Designing a minibinder against a DUF4176 protein

The target is a DUF4176 domain-containing protein from Erysipelotrichales bacteria, and the sequence used here may be just one domain of it. Its binding site spans a strand with accessible backbone, the following loop, a helix bearing acidic and aromatic side chains, and a stretch near the N-terminus.

Target sequence: MKKEALRNILPIGSVVTLQKGRKKLMIIGRIQEDQYTNTLYEYAAVLYPEGVLNASELYMFQGEDIDRIYHVGLQEEEEFAFRSFMEQKLQDMNLLE

The starting binder, 63 residues with three helices: MESRGARVRRELGQPDLSKEERLEKAREDAQGLIELQRKKGSAEQVRQVEEQFQRYVEEVLAE

The two are predicted to dock like this:
Amino acid sequence: MKKEALRNILPIGSVVTLQKGRKKLMIIGRIQEDQYTNTLYEYAAVLYPEGVLNASELYMFQGEDIDRIYHVGLQEEEEFAFRSFMEQKLQDMNLLE
Amino acid sequence: MESRGARVRRELGQPDLSKEERLEKAREDAQGLIELQRKKGSAEQVRQVEEQFQRYVEEVLAE
Repeated sequence: MKKEALRNILPIGSVVTLQKGRKKLMIIGRIQEDQYTNTLYEYAAVLYPEGVLNASELYMFQGEDIDRIYHVGLQEEEEFAFRSFMEQKLQDMNLLE
Repeated sequence: MESRGARVRRELGQPDLSKEERLEKAREDAQGLIELQRKKGSAEQVRQVEEQFQRYVEEVLAE
């Protein structure tokens, strides 16, 4: 994962559309590994506004796949602290370029 | 009294950061998000990110 992608990572609760889709998605997870392919994804999301309709249904994608951003989630003290954790975790796993 | 951010860092095993370090990291993050909103978001979202960052600065300085 590039450092630039981490620096502008969207908070959970952000609402976006992807370049190859028109349905809005709400981000609920970040830096998630797809357990079947072992691919690291920057985002995991559910349908907006439906939310979780099927407990196993997650849409995983990279920041470059985002076409439009309709809402930026809450950023405050806890979010900024969590970003430091994400950076450290990626560094410890040797996954940050 | 421990701030909410300090609690998150402690629970996750992260080191304490100085006020200066927290503000610098937050500034870099806000700049990145603002640039992204200019490209793929809107002026409203730029203002939202700016307001969120300014509120955080006020909270840190009030500690």

All structures and binding outcomes here come from computation, and none has been measured. Each design is made from, and compared with, the best so far, called the reference. Initially that is the starting binder.

What does R4N do in the binder's first helix? Predicted affinity is about unchanged. Arginine forms a salt bridge with target E76 and rests against E78, while the shorter, neutral asparagine keeps only the E78 contact. That bridge appears dispensable, but the swap is not kept.

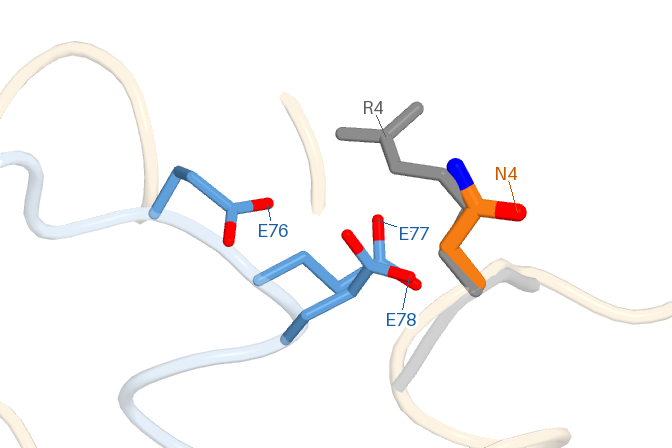
R4N beside target E76, E77 and E78, with the old side chain gray, the new one orange and target residues blue. Here and below, any dashes link polar atoms that lie close in one sampled model; the description keeps to bonds found in a majority of the models.

How does Q45E fare in the third helix? It leaves predicted affinity level. Glutamine hydrogen-bonds to the target backbone at I69 and Y70. Glutamate bonds to the backbone of V72 instead, still lies against Y70 and V72, and also meets H71. The trade seems even, and the reference stands.

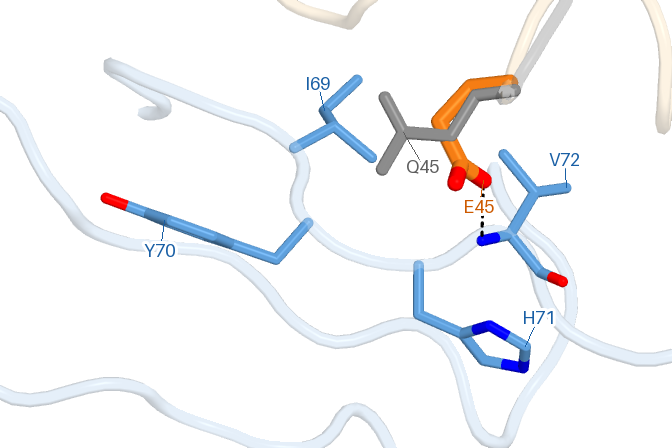
Q45E alongside the target stretch from I69 to V72.

What about Q37Y in the second helix? Predicted affinity decreases. Glutamine sits against target I69 and V72, where a rigid aromatic ring may be too bulky. The new design has no reliably modelled placement on the target, so crowding is only an inference.

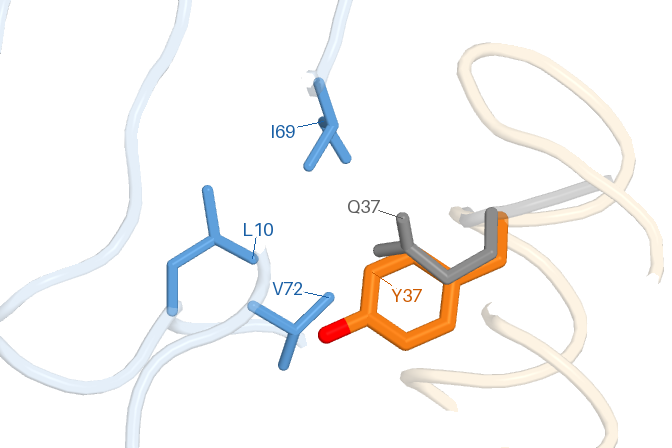
Q37Y with target L10, I69 and V72.

What happens with K40N, further along that helix? The swap lowers predicted affinity. Lysine lies along target I66 and I69 and hydrogen-bonds to the I66 backbone, while its own backbone pairs with that of I69. Asparagine plausibly lacks the reach and carbon chain to replace it, though the new complex is too uncertain to show this.

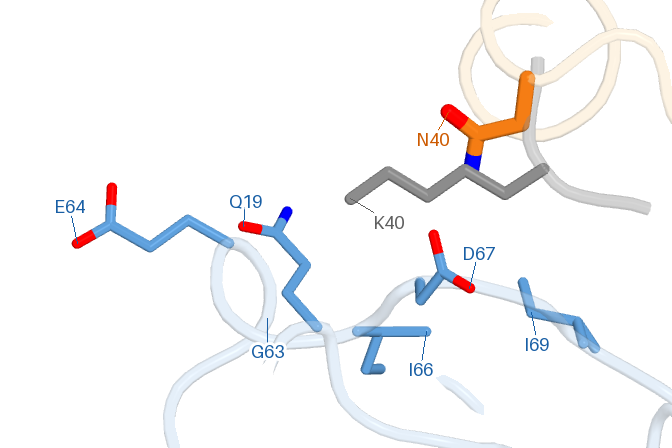
K40N near target G63, I66 and I69.

How do R4V and Y56E work together? Predicted affinity decreases sharply, and no dependable binding geometry emerges. Binder Y56, in the third helix, rests on target E77 and F80, so glutamate would remove a ring and put acid beside acid. Valine cannot keep the salt bridge to target E76. The harmless loss of that bridge earlier points toward Y56E, but neither swap is tested alone.

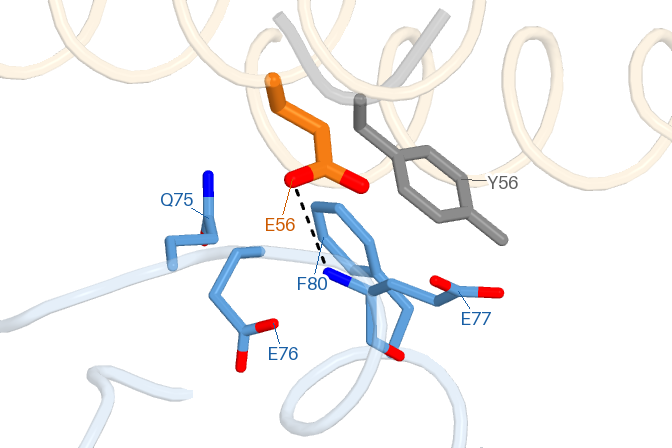
Y56E with target Q75, E76, E77 and F80.

What comes of pairing A26W with D29M in the second helix? Predicted affinity goes down. The small alanine nestles against target F80, and the aspartate forms a salt bridge with target R83. Tryptophan may not fit, and methionine cannot pair charges. With the new arrangement unresolved, either or both could be responsible.

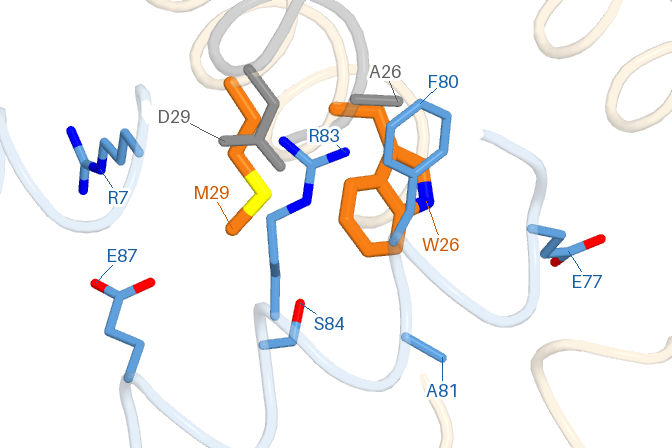
A26W and D29M among target residues including F80 and R83.

Does V8H in the first helix make a difference? Predicted affinity hardly moves. Valine touches target E78 and A81, and histidine only E78. Binder S3 loses its hydrogen bond to target E77 and binder R7 its bridge to target E78, but binder R9 picks up a bridge to E77, perhaps compensating. The reference stays.

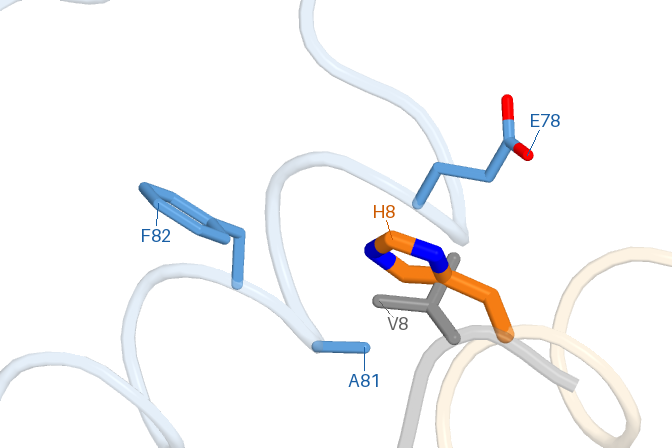
V8H beside target E78, A81 and F82.

What if D29S is combined with V49Q? The result is a decrease in predicted affinity. Serine cannot replace the salt bridge to target R83, and glutamine puts a longer, polar group where the third helix's valine meets target V72. Both designs that remove binder D29 fare worse, which is suggestive, but each has a second swap and neither yields a trustworthy complex.

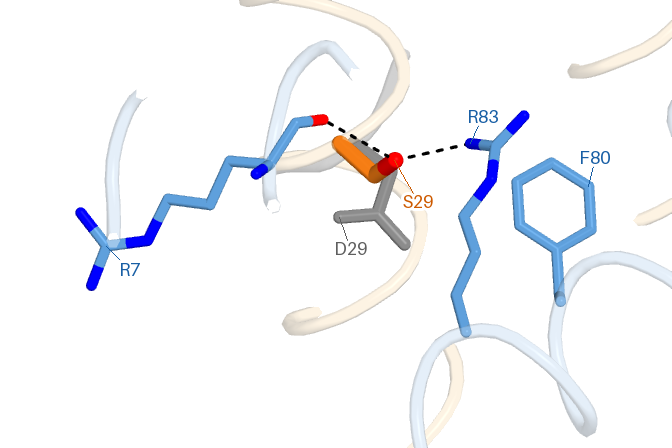
D29S with target R7, F80 and R83.

How does the first helix take L12M? Predicted affinity holds steady. Methionine lies against target F82 and F85 just as leucine does, suggesting that this aromatic patch accepts either hydrophobic chain. Binder S3, R7 and V8 lose contacts at no evident cost, and the reference keeps its leucine.

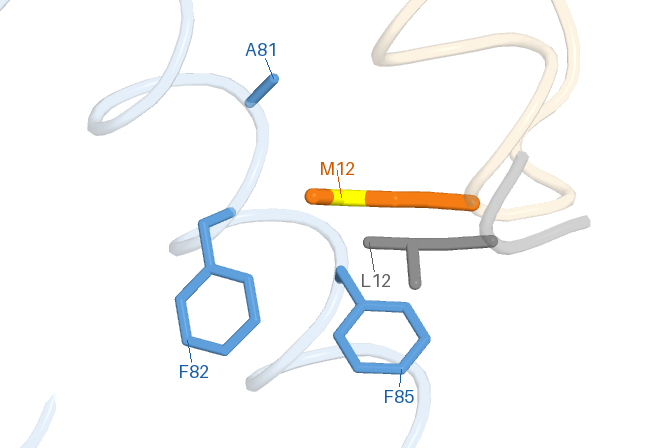
L12M next to target A81, F82 and F85.

What does exchanging one aromatic for another, Y56W, do? It decreases predicted affinity. Tyrosine's seat on target E77 and F80 may not accommodate the larger double ring, although the tryptophan cannot be placed with confidence. Being aromatic is apparently not enough here.

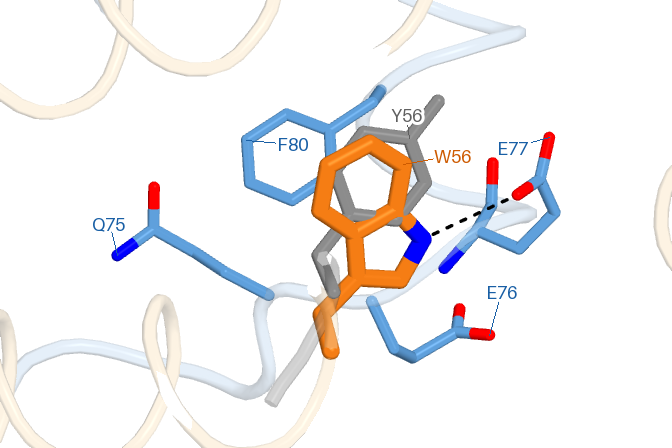
Y56W with target Q75, E76, E77 and F80.

And R4K together with K40Y? Predicted affinity falls, and the binding mode is uncertain. R4K preserves the positive charge that pairs with target E76, whereas K40Y puts a stiff ring where a flexible chain runs along target I66 and I69. K40Y is the likelier cause, though this pair cannot establish it.

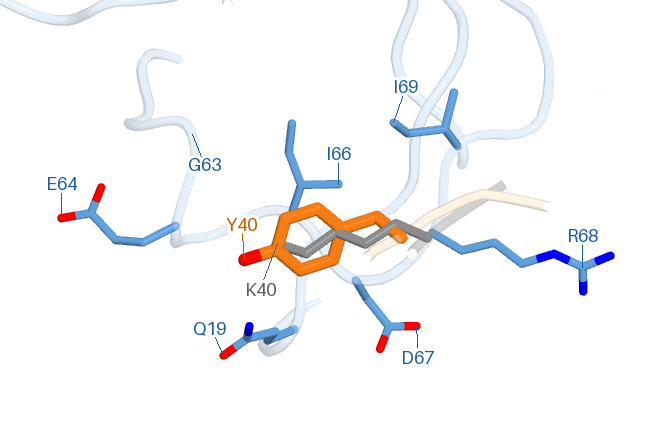
K40Y amid target residues including G63, I66 and I69.

Does K25R in the second helix change anything? Predicted affinity stays about the same. Lysine's salt bridge to target E87 gives way to an arginine that only grazes S84 and E87, while binder D29 gains a bridge to target R7. These changes may cancel, and the swap is not carried forward.

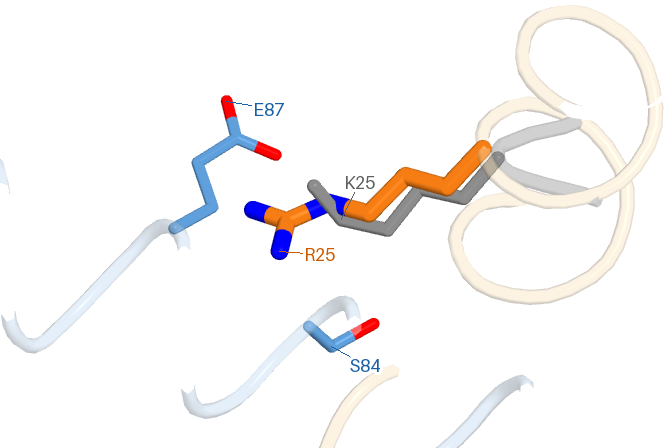
K25R near target S84 and E87.

What follows from K40R plus Q52K? There is a large decrease in predicted affinity, with no credible complex to inspect. Arginine keeps the charge but brings a broader tip to the target backbone near I66. Binder Q52, in the third helix, hydrogen-bonds to target Q75 and the G73 backbone, and lysine cannot both donate and accept as an amide does. Either swap could upset a precise fit.

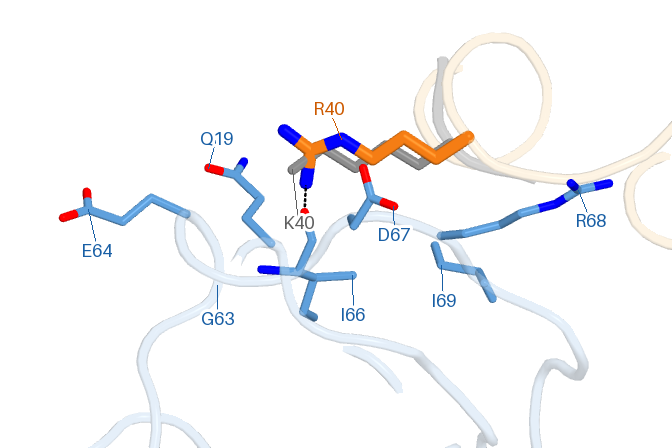
K40R with target G63, E64, I66 and I69 among its neighbors.

How does R4Y do on its own? Predicted affinity drops. Losing the bridge to target E76 is an unlikely explanation, since asparagine loses it harmlessly. The bulky ring may sit poorly near target E76 and E78, but without a reliable structure the cause remains open.

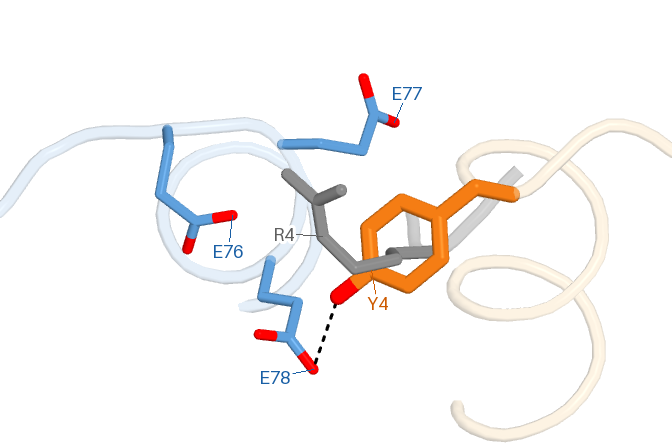
R4Y beside target E76, E77 and E78.

What about K40I with E63D? This pair also decreases predicted affinity and leaves the binder's placement in doubt. Isoleucine is hydrophobic like lysine's stem, but its side chain cannot hydrogen-bond to the target's I66 backbone. E63D shortens the binder's terminal residue while keeping a negative charge that lies near target E77. Suspicion falls on K40I, without proof.

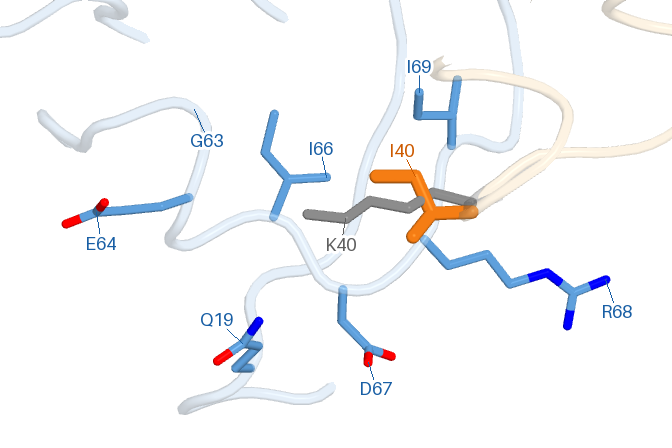
K40I near target residues including G63, I66 and I69.

What does R9W bring to the first helix? Predicted affinity is essentially unchanged. Arginine merely brushes target A81, whereas tryptophan contacts I31, F82, F85, M86 and K89 and hydrogen-bonds to the target backbone at R30 and I31. But the binder shifts: its P15 meets target S84 and F85, its S3 and R4 lose their acidic partners, and its K25 approaches the like-charged target R7. Gains and losses may balance, and the starting binder remains the reference.

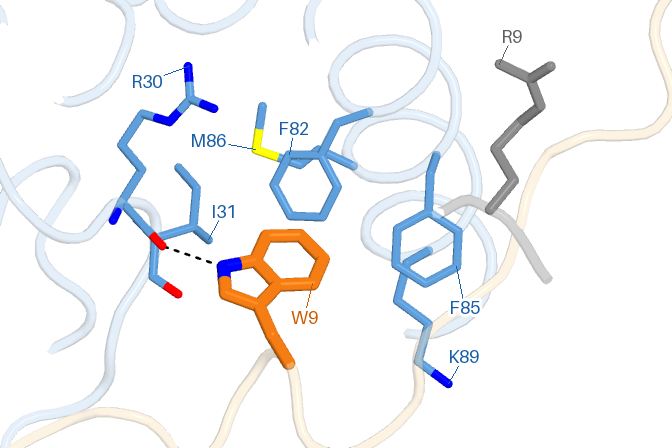
R9W, with the old binder laid onto the new pose, among target R30, I31, F82, F85, M86 and K89.

What happens when D16P joins E28D? Predicted affinity increases, and this design becomes the reference. Direct contacts do not explain it: binder position 16, in a loop, has no steady partner, and position 28 only skims target R7 before and after. Elsewhere, binder V8, L12 and K25 gain contacts with target E77, A81 and S84, respectively, while binder S3, R4 and G5 lose some. Proline might stiffen the loop and reposition the first helix, but neither swap can be credited alone.

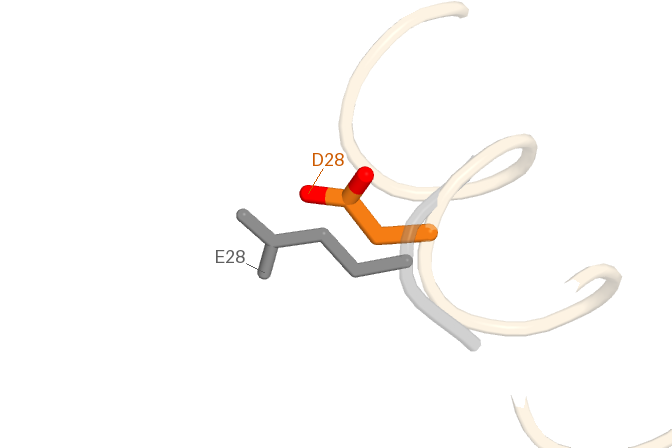
E28D, with no target residue close enough to be drawn.

How does this reference respond to R4N and G32R? Its predicted affinity decreases, so both swaps are dropped. Glycine, in the second helix, scarcely meets target R7 and N8, while arginine presses against target R7, positive against positive. Asparagine trades the target E76 bridge for contact with E78, and the newly gained contacts of binder V8, L12 and K25 give way to others. R4N is neutral in the starting binder, so repulsion from G32R is the likelier cause.

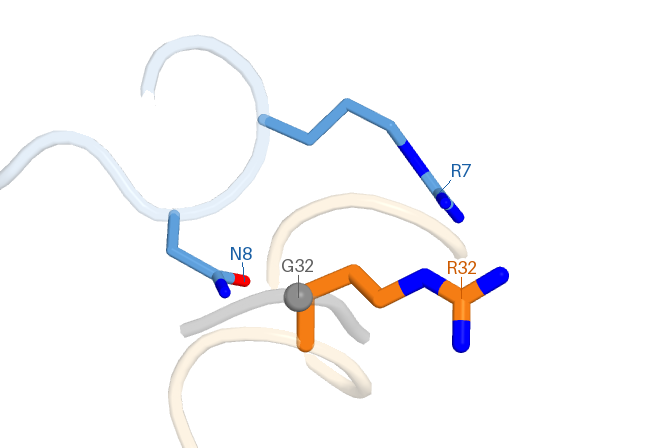
G32R beside target R7 and N8.

What does Q14L do in the loop after the first helix? Predicted affinity increases greatly, and the swap is kept. Glutamine lies against target S84 and F85, and leucine holds both while also reaching A81. Binder L12 gains contact with target F85, although binder K25 and L33 lose some packing. The two leucines plausibly cover this largely nonpolar face of the target helix better than a polar amide allows.

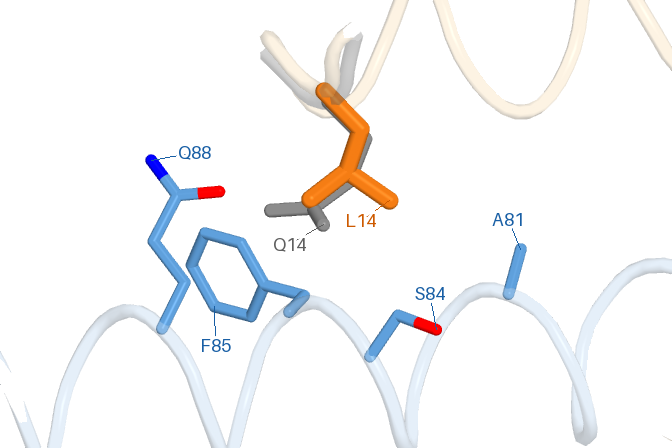
Q14L with target A81, S84, F85 and Q88.

The best design overall carries D16P, E28D and Q14L. Its predicted affinity is far above that of the starting binder, and its interface is modelled with confidence.

Final sequence: MESRGARVRRELGLPPLSKEERLEKARDDAQGLIELQRKKGSAEQVRQVEEQFQRYVEEVLAE

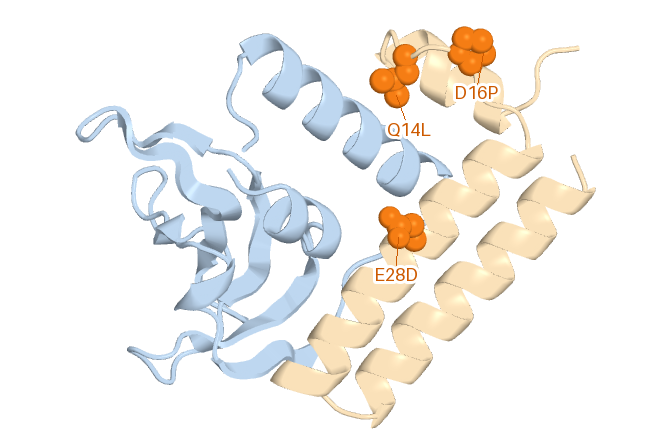
The whole final complex, with the target pale blue, the binder pale orange and side chains that differ from the start as orange spheres.

Against this target, the predictions favor hydrophobic cover for A81, F82 and F85: leucine at binder position 14, and leucine or methionine at 12. They also favor binder P16 and D28, taken as a pair. Along the target's I66 to Q75 stretch, they favor binder side chains that both pack and hydrogen-bond to backbone, notably K40, supported by Q45 (or glutamate), Q48 and Q52. Binder L33, L36, Q37 and V49 add packing across target L10, I69 and V72. Around target F80 and R83, the preferred binder has tyrosine at 56 and, on the weaker evidence of paired swaps, a small residue at 26 and aspartate at 29.

Binder positions 4, 8, 9 and 25 each tolerate at least one alternative. The predictions argue against tyrosine at 4 or 37, tryptophan at 56 and replacing K40, and probably against adding like charges, whether an acid at 56 beside target E77 or an arginine at 32 beside target R7.